# Shaping a minibinder for a DUF3887 protein

The target is a DUF3887 domain-containing protein from Flavobacteriaceae. Its binding site spans several strands and their neighbouring helices and loops, mixing aromatic and charged side chains. The binder is a helical miniprotein of 73 residues.

Target sequence: MTKHNYILLSLVFSLTYSCYAQKAKTESELKPNESKKTKLAIDTVAEIEKKLAYDFAYQTFTNCDTYEFPELTTENATQRLVKLWKTDKSKVIETCDSYNSAYGKLLEIKISEILTNKTGNKFFRYKATFSKTENIAEIRVYTNSENKFDGIIIFAKWIDKYSEYKEKTKSE

Starting binder: MISEEDIEEFLQEQLDKFKAELRKASPKEREELLDKFIDVVEDAIRKWEDKFDEPGDFGWIQAAIFKARDENE

Backbone model:
């Protein structure tokens, strides 16, 4: 007897066209992709993965005043992110400058939650403190199923539950 | 709150509203407006990203909001 629940899930999420359809607006009836993210116990994630994600988050936003951003290659990041990182560097600088002007300098980040989805992506959520605000911010690092960086984003405020409102597929 | 097809339209509407309110605002009010509109757009981005499994490319709205604040005299 074998457990095969994950086989059904693999068949369902092999297409990520929901994100694509959001952008394209092709047929207003695209079915929602299953977007459920589940929490991983932080100590079950490999230490090297946690260190690399922490370093990427910290070096990106602590270096906003020097612009010495991490180097990304296809060895540690997806081709999509490498391309964005090279061609949109002025946007990263502008975002960094704007956040430092509004909220001050990054002081500390702390890993607070790691989520995963059915395709094996990981979502590292860091609480972040800045020198000129009392809010706890969030830095989020995305990796794909091969543990390559696929994104990084900052939010001005930490939210304990990620999209806890009643959506069609997230009901609780 | 945001359908998957409408988020970019929603974000653009918020940017336009922010710019309009900036024109009427005192210097003190501008920082409060910035915080308000950043909260609104980031909440929409979080809800969209929870619905989908991959990162979206929504950094343009944060940069545009900060740029509009800086360009307003």
């Amino acid at each position: 007897m074998t457990k095969h629940n994950y086989i059904l899930l693999s068949l369902v999420f092999s297409l990520t066209y929901s994100c694509y359809a959001q952008k394209a607006k092709t047929e207003s009836e695209l079915k929602p992709n299953e977007s459920k993210k589940t929490k991983l116990a932080i100590d079950t994630v490999a230490e090297i993965e946690k260190k690399l994600a922490y370093d990427f988050a910290y070096q990106t936003f602590t270096n906003c005043d020097t612009y010495e951003f991490p180097e990304l290659t296809t060895e540690n990041a997806t081709q999509r992110l490498v391309k964005l990182w090279k061609t949109d560097k002025s946007k990263v600088i502008e975002t960094c400058d704007s956040y430092n002007s509004a909220y001050g300098k990054l002081l500390e980040i702390k890993i607070s939650e790691i989520l995963t989805n059915k395709t094996g992506n990981k979502f590292f959520r860091y609480k972040a403190t800045f020198s000129k605000t009392e809010n706890i911010a969030e830095i989020r690092v995305y990796t794909n199923s091969e543990n390559k960086f696929d994104g990084i984003i900052i939010f001005a405020k930490w939210i304990d539950k990620y999209s806890e409102y009643k959506e069609k597929t997230k009901s609780e | 709150m945001i359908s998957e097809e409408d988020i970019e339209e929603f974000l653009q509407e918020q940017l336009d509203k922010f710019k309009a309110e900036l024109r009427k605002a005192s210097p003190k009010e501008r920082e409060e407006l910035l915080d308000k509109f950043i909260d609104v757009v980031e909440d929409a981005i979080r809800k969209w990203e929870d619905k989908f499994d991959e990162p979206g490319d929504f950094g343009w709205i944060q940069a545009a909001i900060f740029k509009a604040r800086d360009e307003n005299e």

All structures and binding effects here are model predictions, not experimental findings. Each step mutates the template, meaning the best design so far, and is compared with it. Mutations always refer to the binder.

## Step 1: E5K, R46M, K47H, D53S

What happens when four charged residues change together?

Prediction: A large loss in binding, so the template stays.

In the template, binder Arg46 in helix 2 rests against target Phe155 and Ile159 and hydrogen-bonds to the Lys157 backbone. Methionine cannot reproduce arginine's polar tip, which may matter. The variant has no reliable pose, however, so its contacts cannot be assessed.

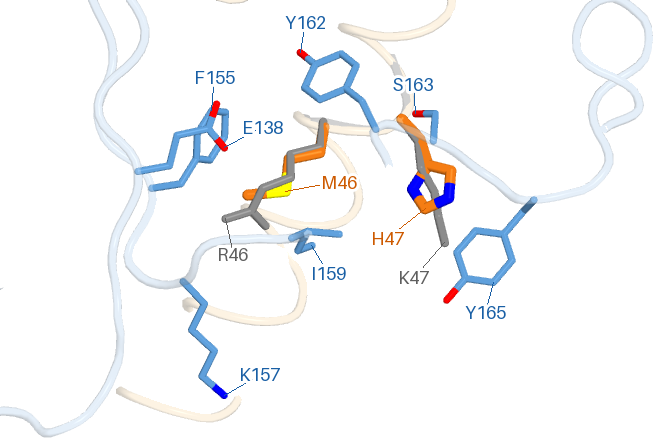
R46M and K47H overlaid on the template's pose near target Phe155, Lys157 and Tyr165, with old side chains gray, new ones orange and target residues blue. Throughout, dashed lines are the polar contacts of just the one model drawn; the text counts only contacts that most of the models share.

## Step 2: D6S, D50F, P55F

Is there room for two more aromatic rings?

Prediction: Affinity is essentially unchanged, and the template remains.

Phe50 keeps Asp50's contact with target Tyr162 and adds Lys37. In the binder's loop, Phe55 retains Pro55's contact with target Tyr142, leaves Asp150 and reaches Gly151 through Ile153. The pose shifts, and these exchanges apparently balance out.

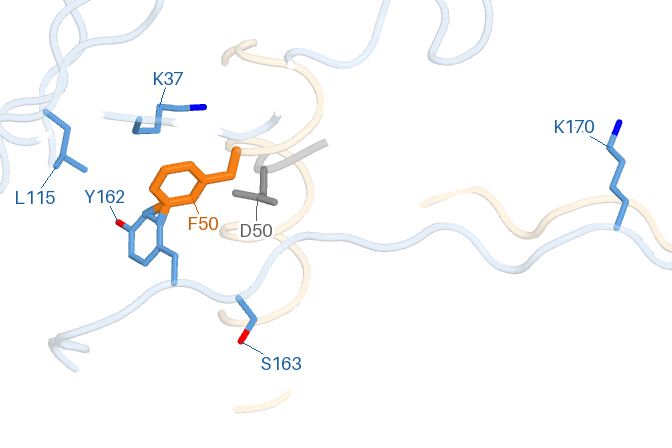
D50F beside target Lys37 and Tyr162.

## Step 3: E42V, R46Y, D50N, F52I

How does helix 2 respond to losing three charges?

Prediction: This set is expected to reduce affinity and is dropped.

Binder Glu42 lies against target Phe155 and hydrogen-bonds to the Ala156 backbone, a bond valine's side chain cannot make. Arg46 is also replaced, so two neighbouring backbone contacts may be at risk. No dependable pose emerges to check this.

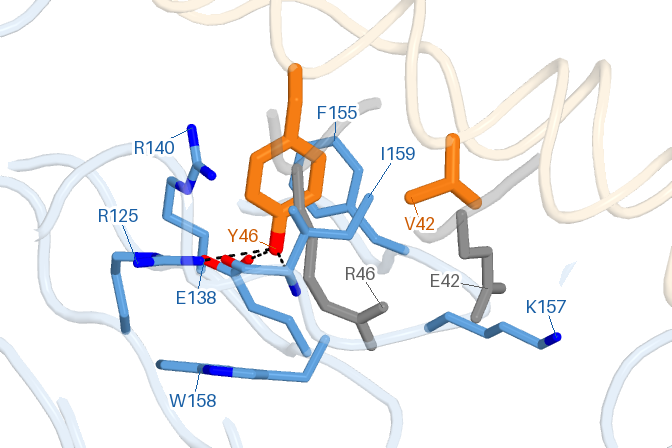
R46Y and E42V near target Arg140, Phe155 and Lys157.

## Step 4: I45T, D50R, K51S, F66L

Can smaller side chains serve at positions 45 and 66?

Prediction: Affinity falls sharply, leaving the template in place.

Binder Ile45 meets target Phe155, while Phe66 in helix 3 nestles among target Ser98, Tyr99, Ala102 and Tyr103. Threonine and leucine offer less nonpolar surface, a plausible but unconfirmed cost, since the pose is uncertain and position 50 also reverses charge.

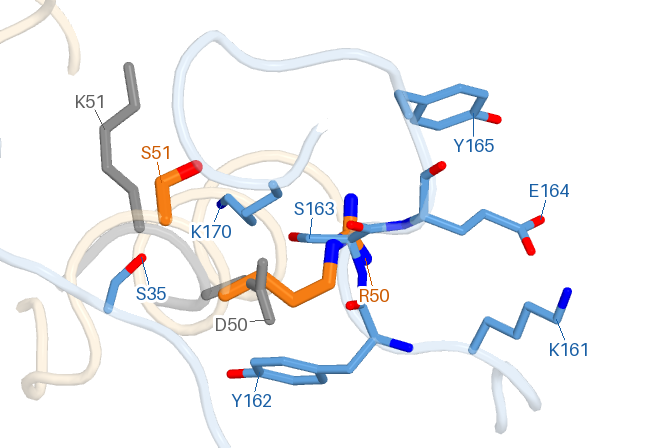
D50R and K51S overlaid on the template's pose near target Ser35 and Tyr162.

## Step 5: E4R, E42M, E54D, P55K

What do methionine at 42 and lysine in the loop bring?

Prediction: They and their companions severely impair binding, and none is kept.

Binder Glu4 and Glu54 have no lasting target contacts, making the other positions likelier suspects. Methionine lacks Glu42's carboxylate, and lysine gives up Pro55's rigid ring beside target Tyr142. The variant cannot be placed reliably.

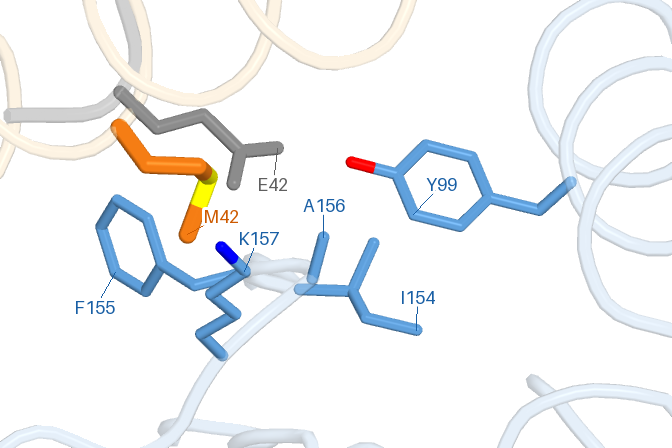
E42M overlaid on the template's pose beside target Phe155 and Ala156.

## Step 6: E4L, R46I, E49S, F52E

What follows from rearranging the charges along helix 2?

Prediction: Another large loss, so the starting design remains the template.

Binder Glu49 forms a salt bridge with target Arg140 and a hydrogen bond with Tyr142. Serine is shorter and uncharged, and Arg46 disappears too. Either could contribute, but there is no trustworthy pose to examine.

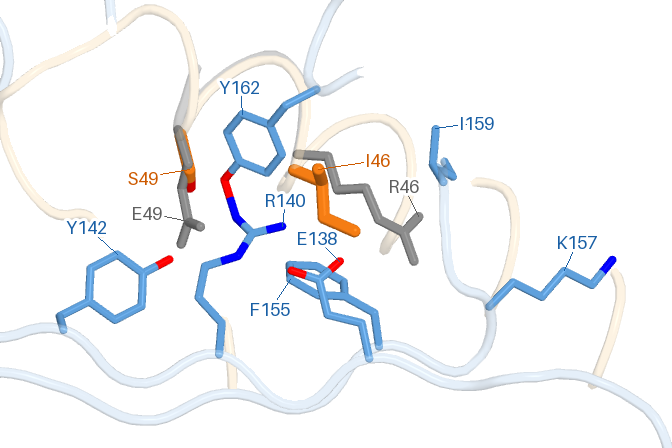
R46I and E49S overlaid on the template's pose near target Arg140, Tyr142 and Phe155.

## Step 7: D35E, F52M, G59S, F66Y

What does a hydroxyl on the ring at 66 do?

Prediction: Affinity increases with this set, and all four mutations enter the template.

Tyr66 preserves phenylalanine's packing and adds a hydrogen bond to target Tyr103, suggesting that this patch suits an aromatic ring with a polar tip. Met52 loses the contact with target Gln22 but keeps its backbone bond to Lys37. Ser59 grazes target Thr95, Glu35 has no lasting partner, and binder Asp57 now meets target Leu84. The gain cannot be assigned to one mutation.

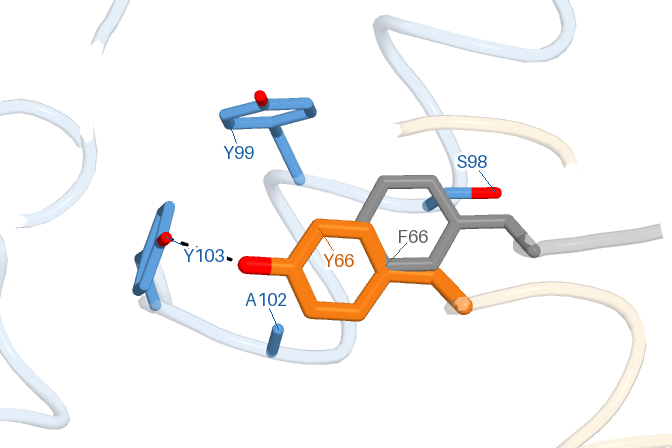
F66Y among target Ser98, Tyr99, Ala102 and Tyr103.

## Step 8: Q12R, M52I, E54D, P55L

Do branched side chains suit the region around the loop?

Prediction: The combination impairs binding and is set aside.

Ile52 loses the backbone bond to target Lys37, and Leu55 keeps Tyr142 but leaves Asp150. As the pose shifts, binder Asp53 also loses its backbone bond to target Asn121. A new salt bridge from binder Glu49 to target Lys37 apparently does not compensate.

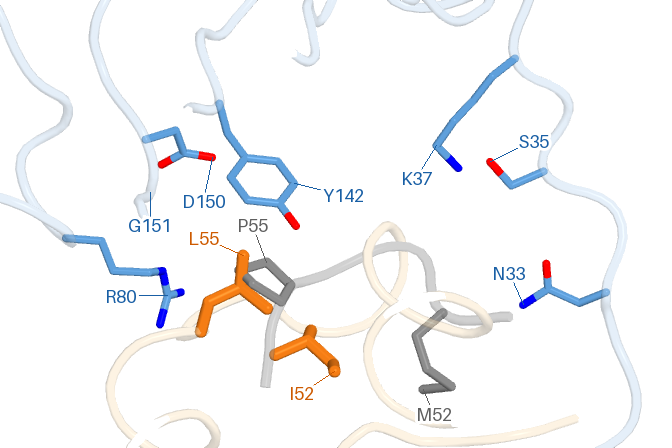
P55L and M52I near target Lys37, Tyr142 and Asp150.

## Step 9: K51F, D53N, D70H

Can asparagine stand in for the loop's Asp53?

Prediction: This trio is expected to reduce affinity, so the template holds.

Asp53 hydrogen-bonds to target Asn117 and, through its backbone, to Asn121. Asn53 merely rests against Ser35 and Asn117, while Phe51 and His70 only brush the target. Binder Met52 also loses its bond to target Lys37. The missing bonds may outweigh a new salt bridge between binder Asp50 and that lysine.

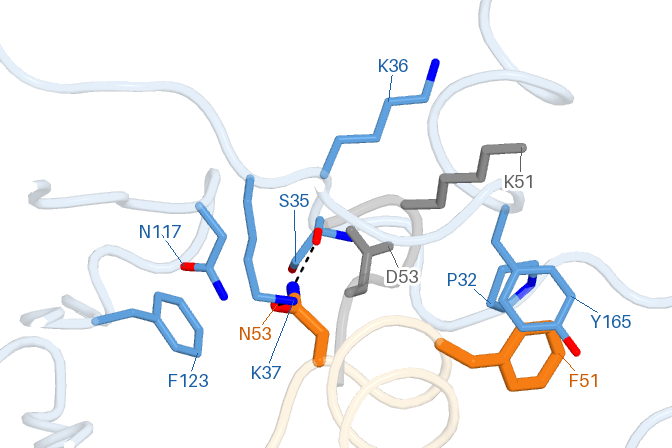
D53N and K51F near target Ser35, Lys37 and Asn117.

## Step 10: E8L, D50H, Q62Y, R69L

Does helix 3 accept a second tyrosine?

Prediction: Affinity drops steeply, and these mutations are discarded.

Binder Gln62 hydrogen-bonds to the backbone of target Ile154. A bulky, rigid tyrosine may be unable to take the place of its flexible amide, although the pose is too uncertain to tell.

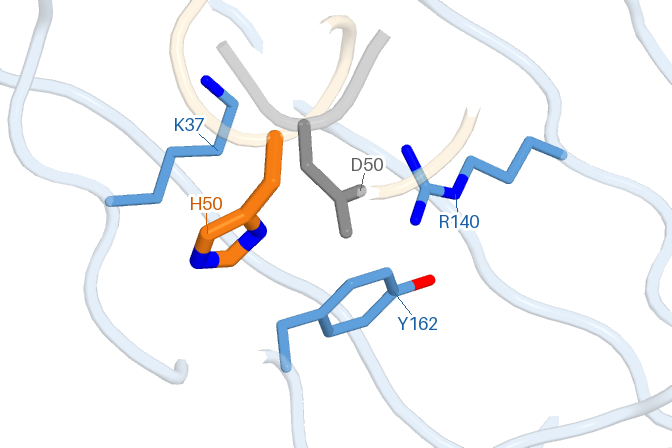
D50H near target Lys37, Arg140 and Tyr162.

## Step 11: D53N, P55G, Q62Y, R69M

How does Q62Y behave alongside a more flexible loop?

Prediction: The result is a large loss, with the template unchanged.

Again there is no reliable pose. The repetition casts suspicion on Q62Y, but glycine also removes the ring that binder Pro55 presents to target Tyr142, and position 53 changes too.

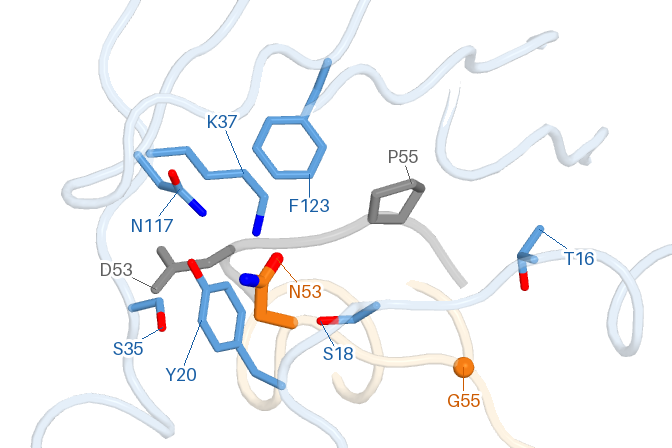
D53N and P55G near target Lys37, Asn117 and Phe123.

## Step 12: E42D, D53G, N72A

What happens when three side chains get shorter?

Prediction: Together they improve binding, and the variant becomes the template.

Asp42 keeps the contact with target Phe155 and the bond to the Ala156 backbone. Gly53 uses its own backbone to bond to both target Asn117 and Asn121, perhaps helped by glycine's conformational freedom. Ala72 has no lasting target contact.

The pose shifts, giving salt bridges from binder Arg46 to target Glu138 and from binder Asp50 to target Lys37. These may help offset the loss of Met52's backbone bond, though no mutation is tested alone.

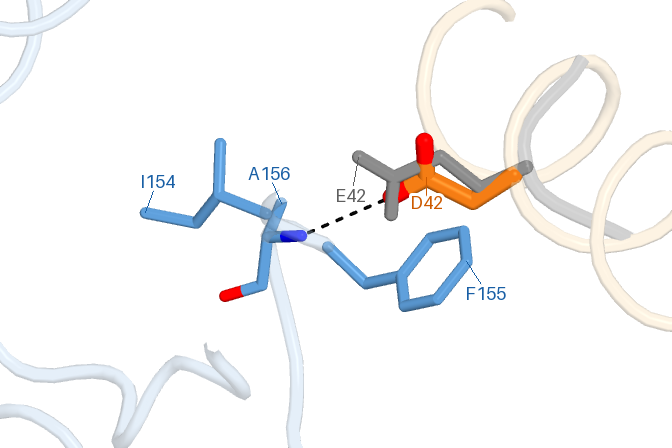
E42D beside target Ile154, Phe155 and Ala156, with the old binder overlaid on the new pose.

## Step 13: R46V, D50I, K51L, Y66I

Can aliphatic side chains replace these polar ones?

Prediction: Affinity decreases markedly, and the template is retained.

Valine and isoleucine cannot form the salt bridges of binder Arg46 and Asp50, or Tyr66's hydrogen bond to target Tyr103. Extra hydrophobicity is probably a poor substitute, though the variant yields no dependable pose.

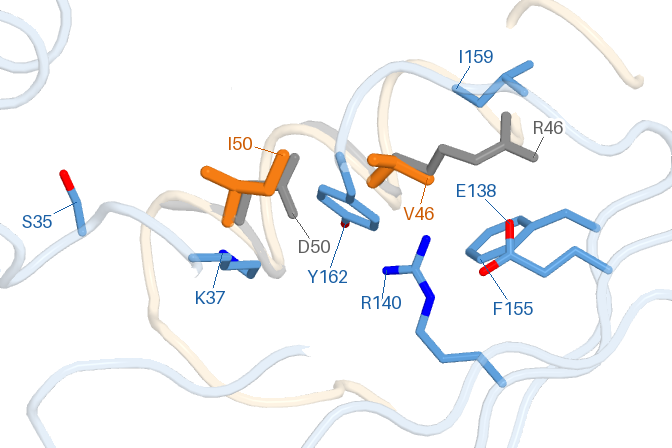
R46V and D50I overlaid on the template's pose near target Lys37, Glu138 and Phe155.

## Step 14: D43K, K51L, A63V

What do changes at the interface's margins do?

Prediction: Binding stays about the same, so nothing is carried forward.

Lys43 gives up a faint contact with target Lys161, and Leu51 just reaches Ser35. In helix 3, Val63 sits against target Thr95 and Ser98 but lacks Ala63's backbone bond to Ser98. These positions seem fairly tolerant.

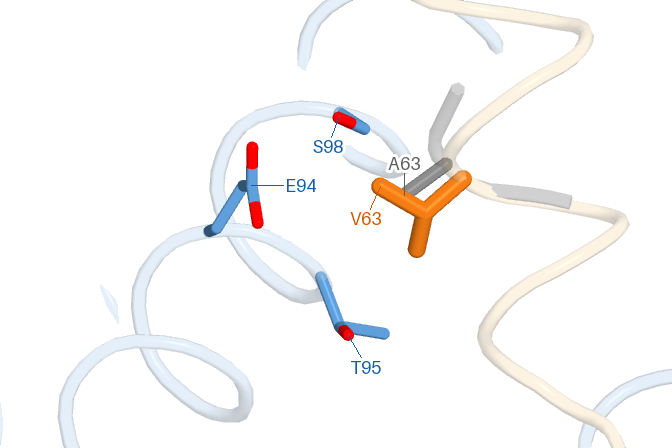
A63V beside target Glu94, Thr95 and Ser98.

## Step 15: D42A, E54I, S59G

What if two acidic residues become nonpolar?

Prediction: This set strongly impairs binding and is not adopted.

Ala42 still touches target Phe155 but loses Asp42's bond to the Ala156 backbone. Ile54 only skims the target. In the shifted pose, binder Gly53 loses its bond to target Asn117 and binder Gln62 leaves target Ile153. A new backbone bond from Gly59 to target Tyr99 seems insufficient to make up for these losses.

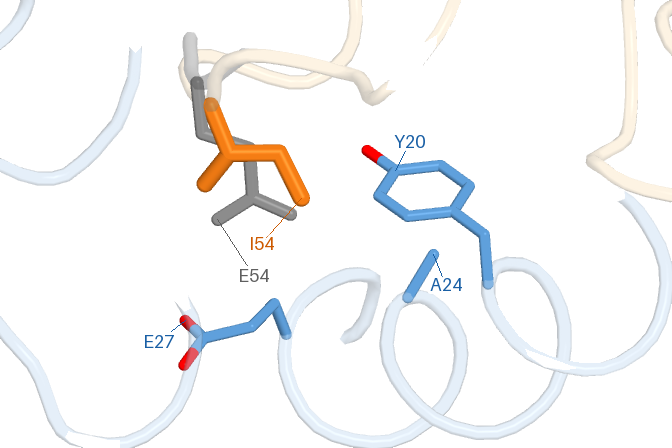
E54I near target Tyr20, Ala24 and Glu27, with the old binder overlaid on the new pose.

## The resulting design

The best design comes from step 12 and carries D35E, E42D, F52M, D53G, G59S, F66Y and N72A. It has a confidently modelled interface and is predicted to bind far better than the start.

Final binder: MISEEDIEEFLQEQLDKFKAELRKASPKEREELLEKFIDVVDDAIRKWEDKMGEPGDFSWIQAAIYKARDEAE

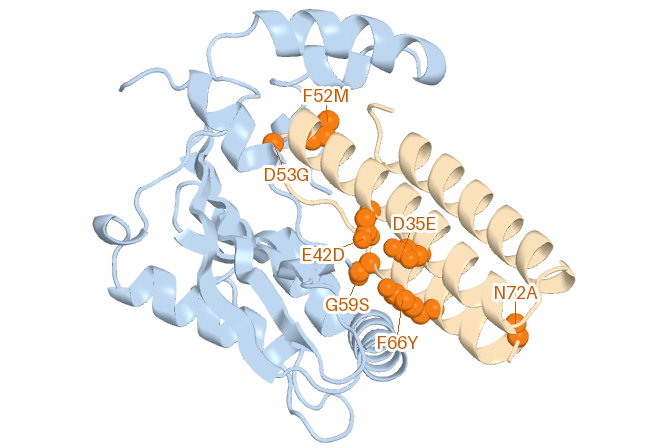
The final complex, with the target pale blue, the binder pale orange and side chains that differ from the start as orange spheres.

## What this target wants

Because mutations always come in groups, these preferences are inferences.

In binder helix 2, the predictions favor an acidic residue at 42 for the target's Ala156 backbone, nonpolar Ile45 against Phe155, and Arg46 to combine packing with a salt bridge to Glu138. Binder Glu49 bonds to target Tyr142, Asp50 pairs with Lys37, and Glu35 and Asp39 pair with Lys157.

In the loop, they favor Gly53 for backbone bonds to target Asn117 and Asn121, and a ring at 55 against Tyr142, with proline retained and phenylalanine tolerated. In helix 3, they favor Gln62 for the target's Ile154 backbone and an aromatic at 66, preferably tyrosine, beside Tyr103.

The changes to avoid are replacing Arg46, putting nonpolar residues at 42, introducing tyrosine at 62 and making 66 aliphatic. Every variant containing one of these is predicted to bind less well than its template.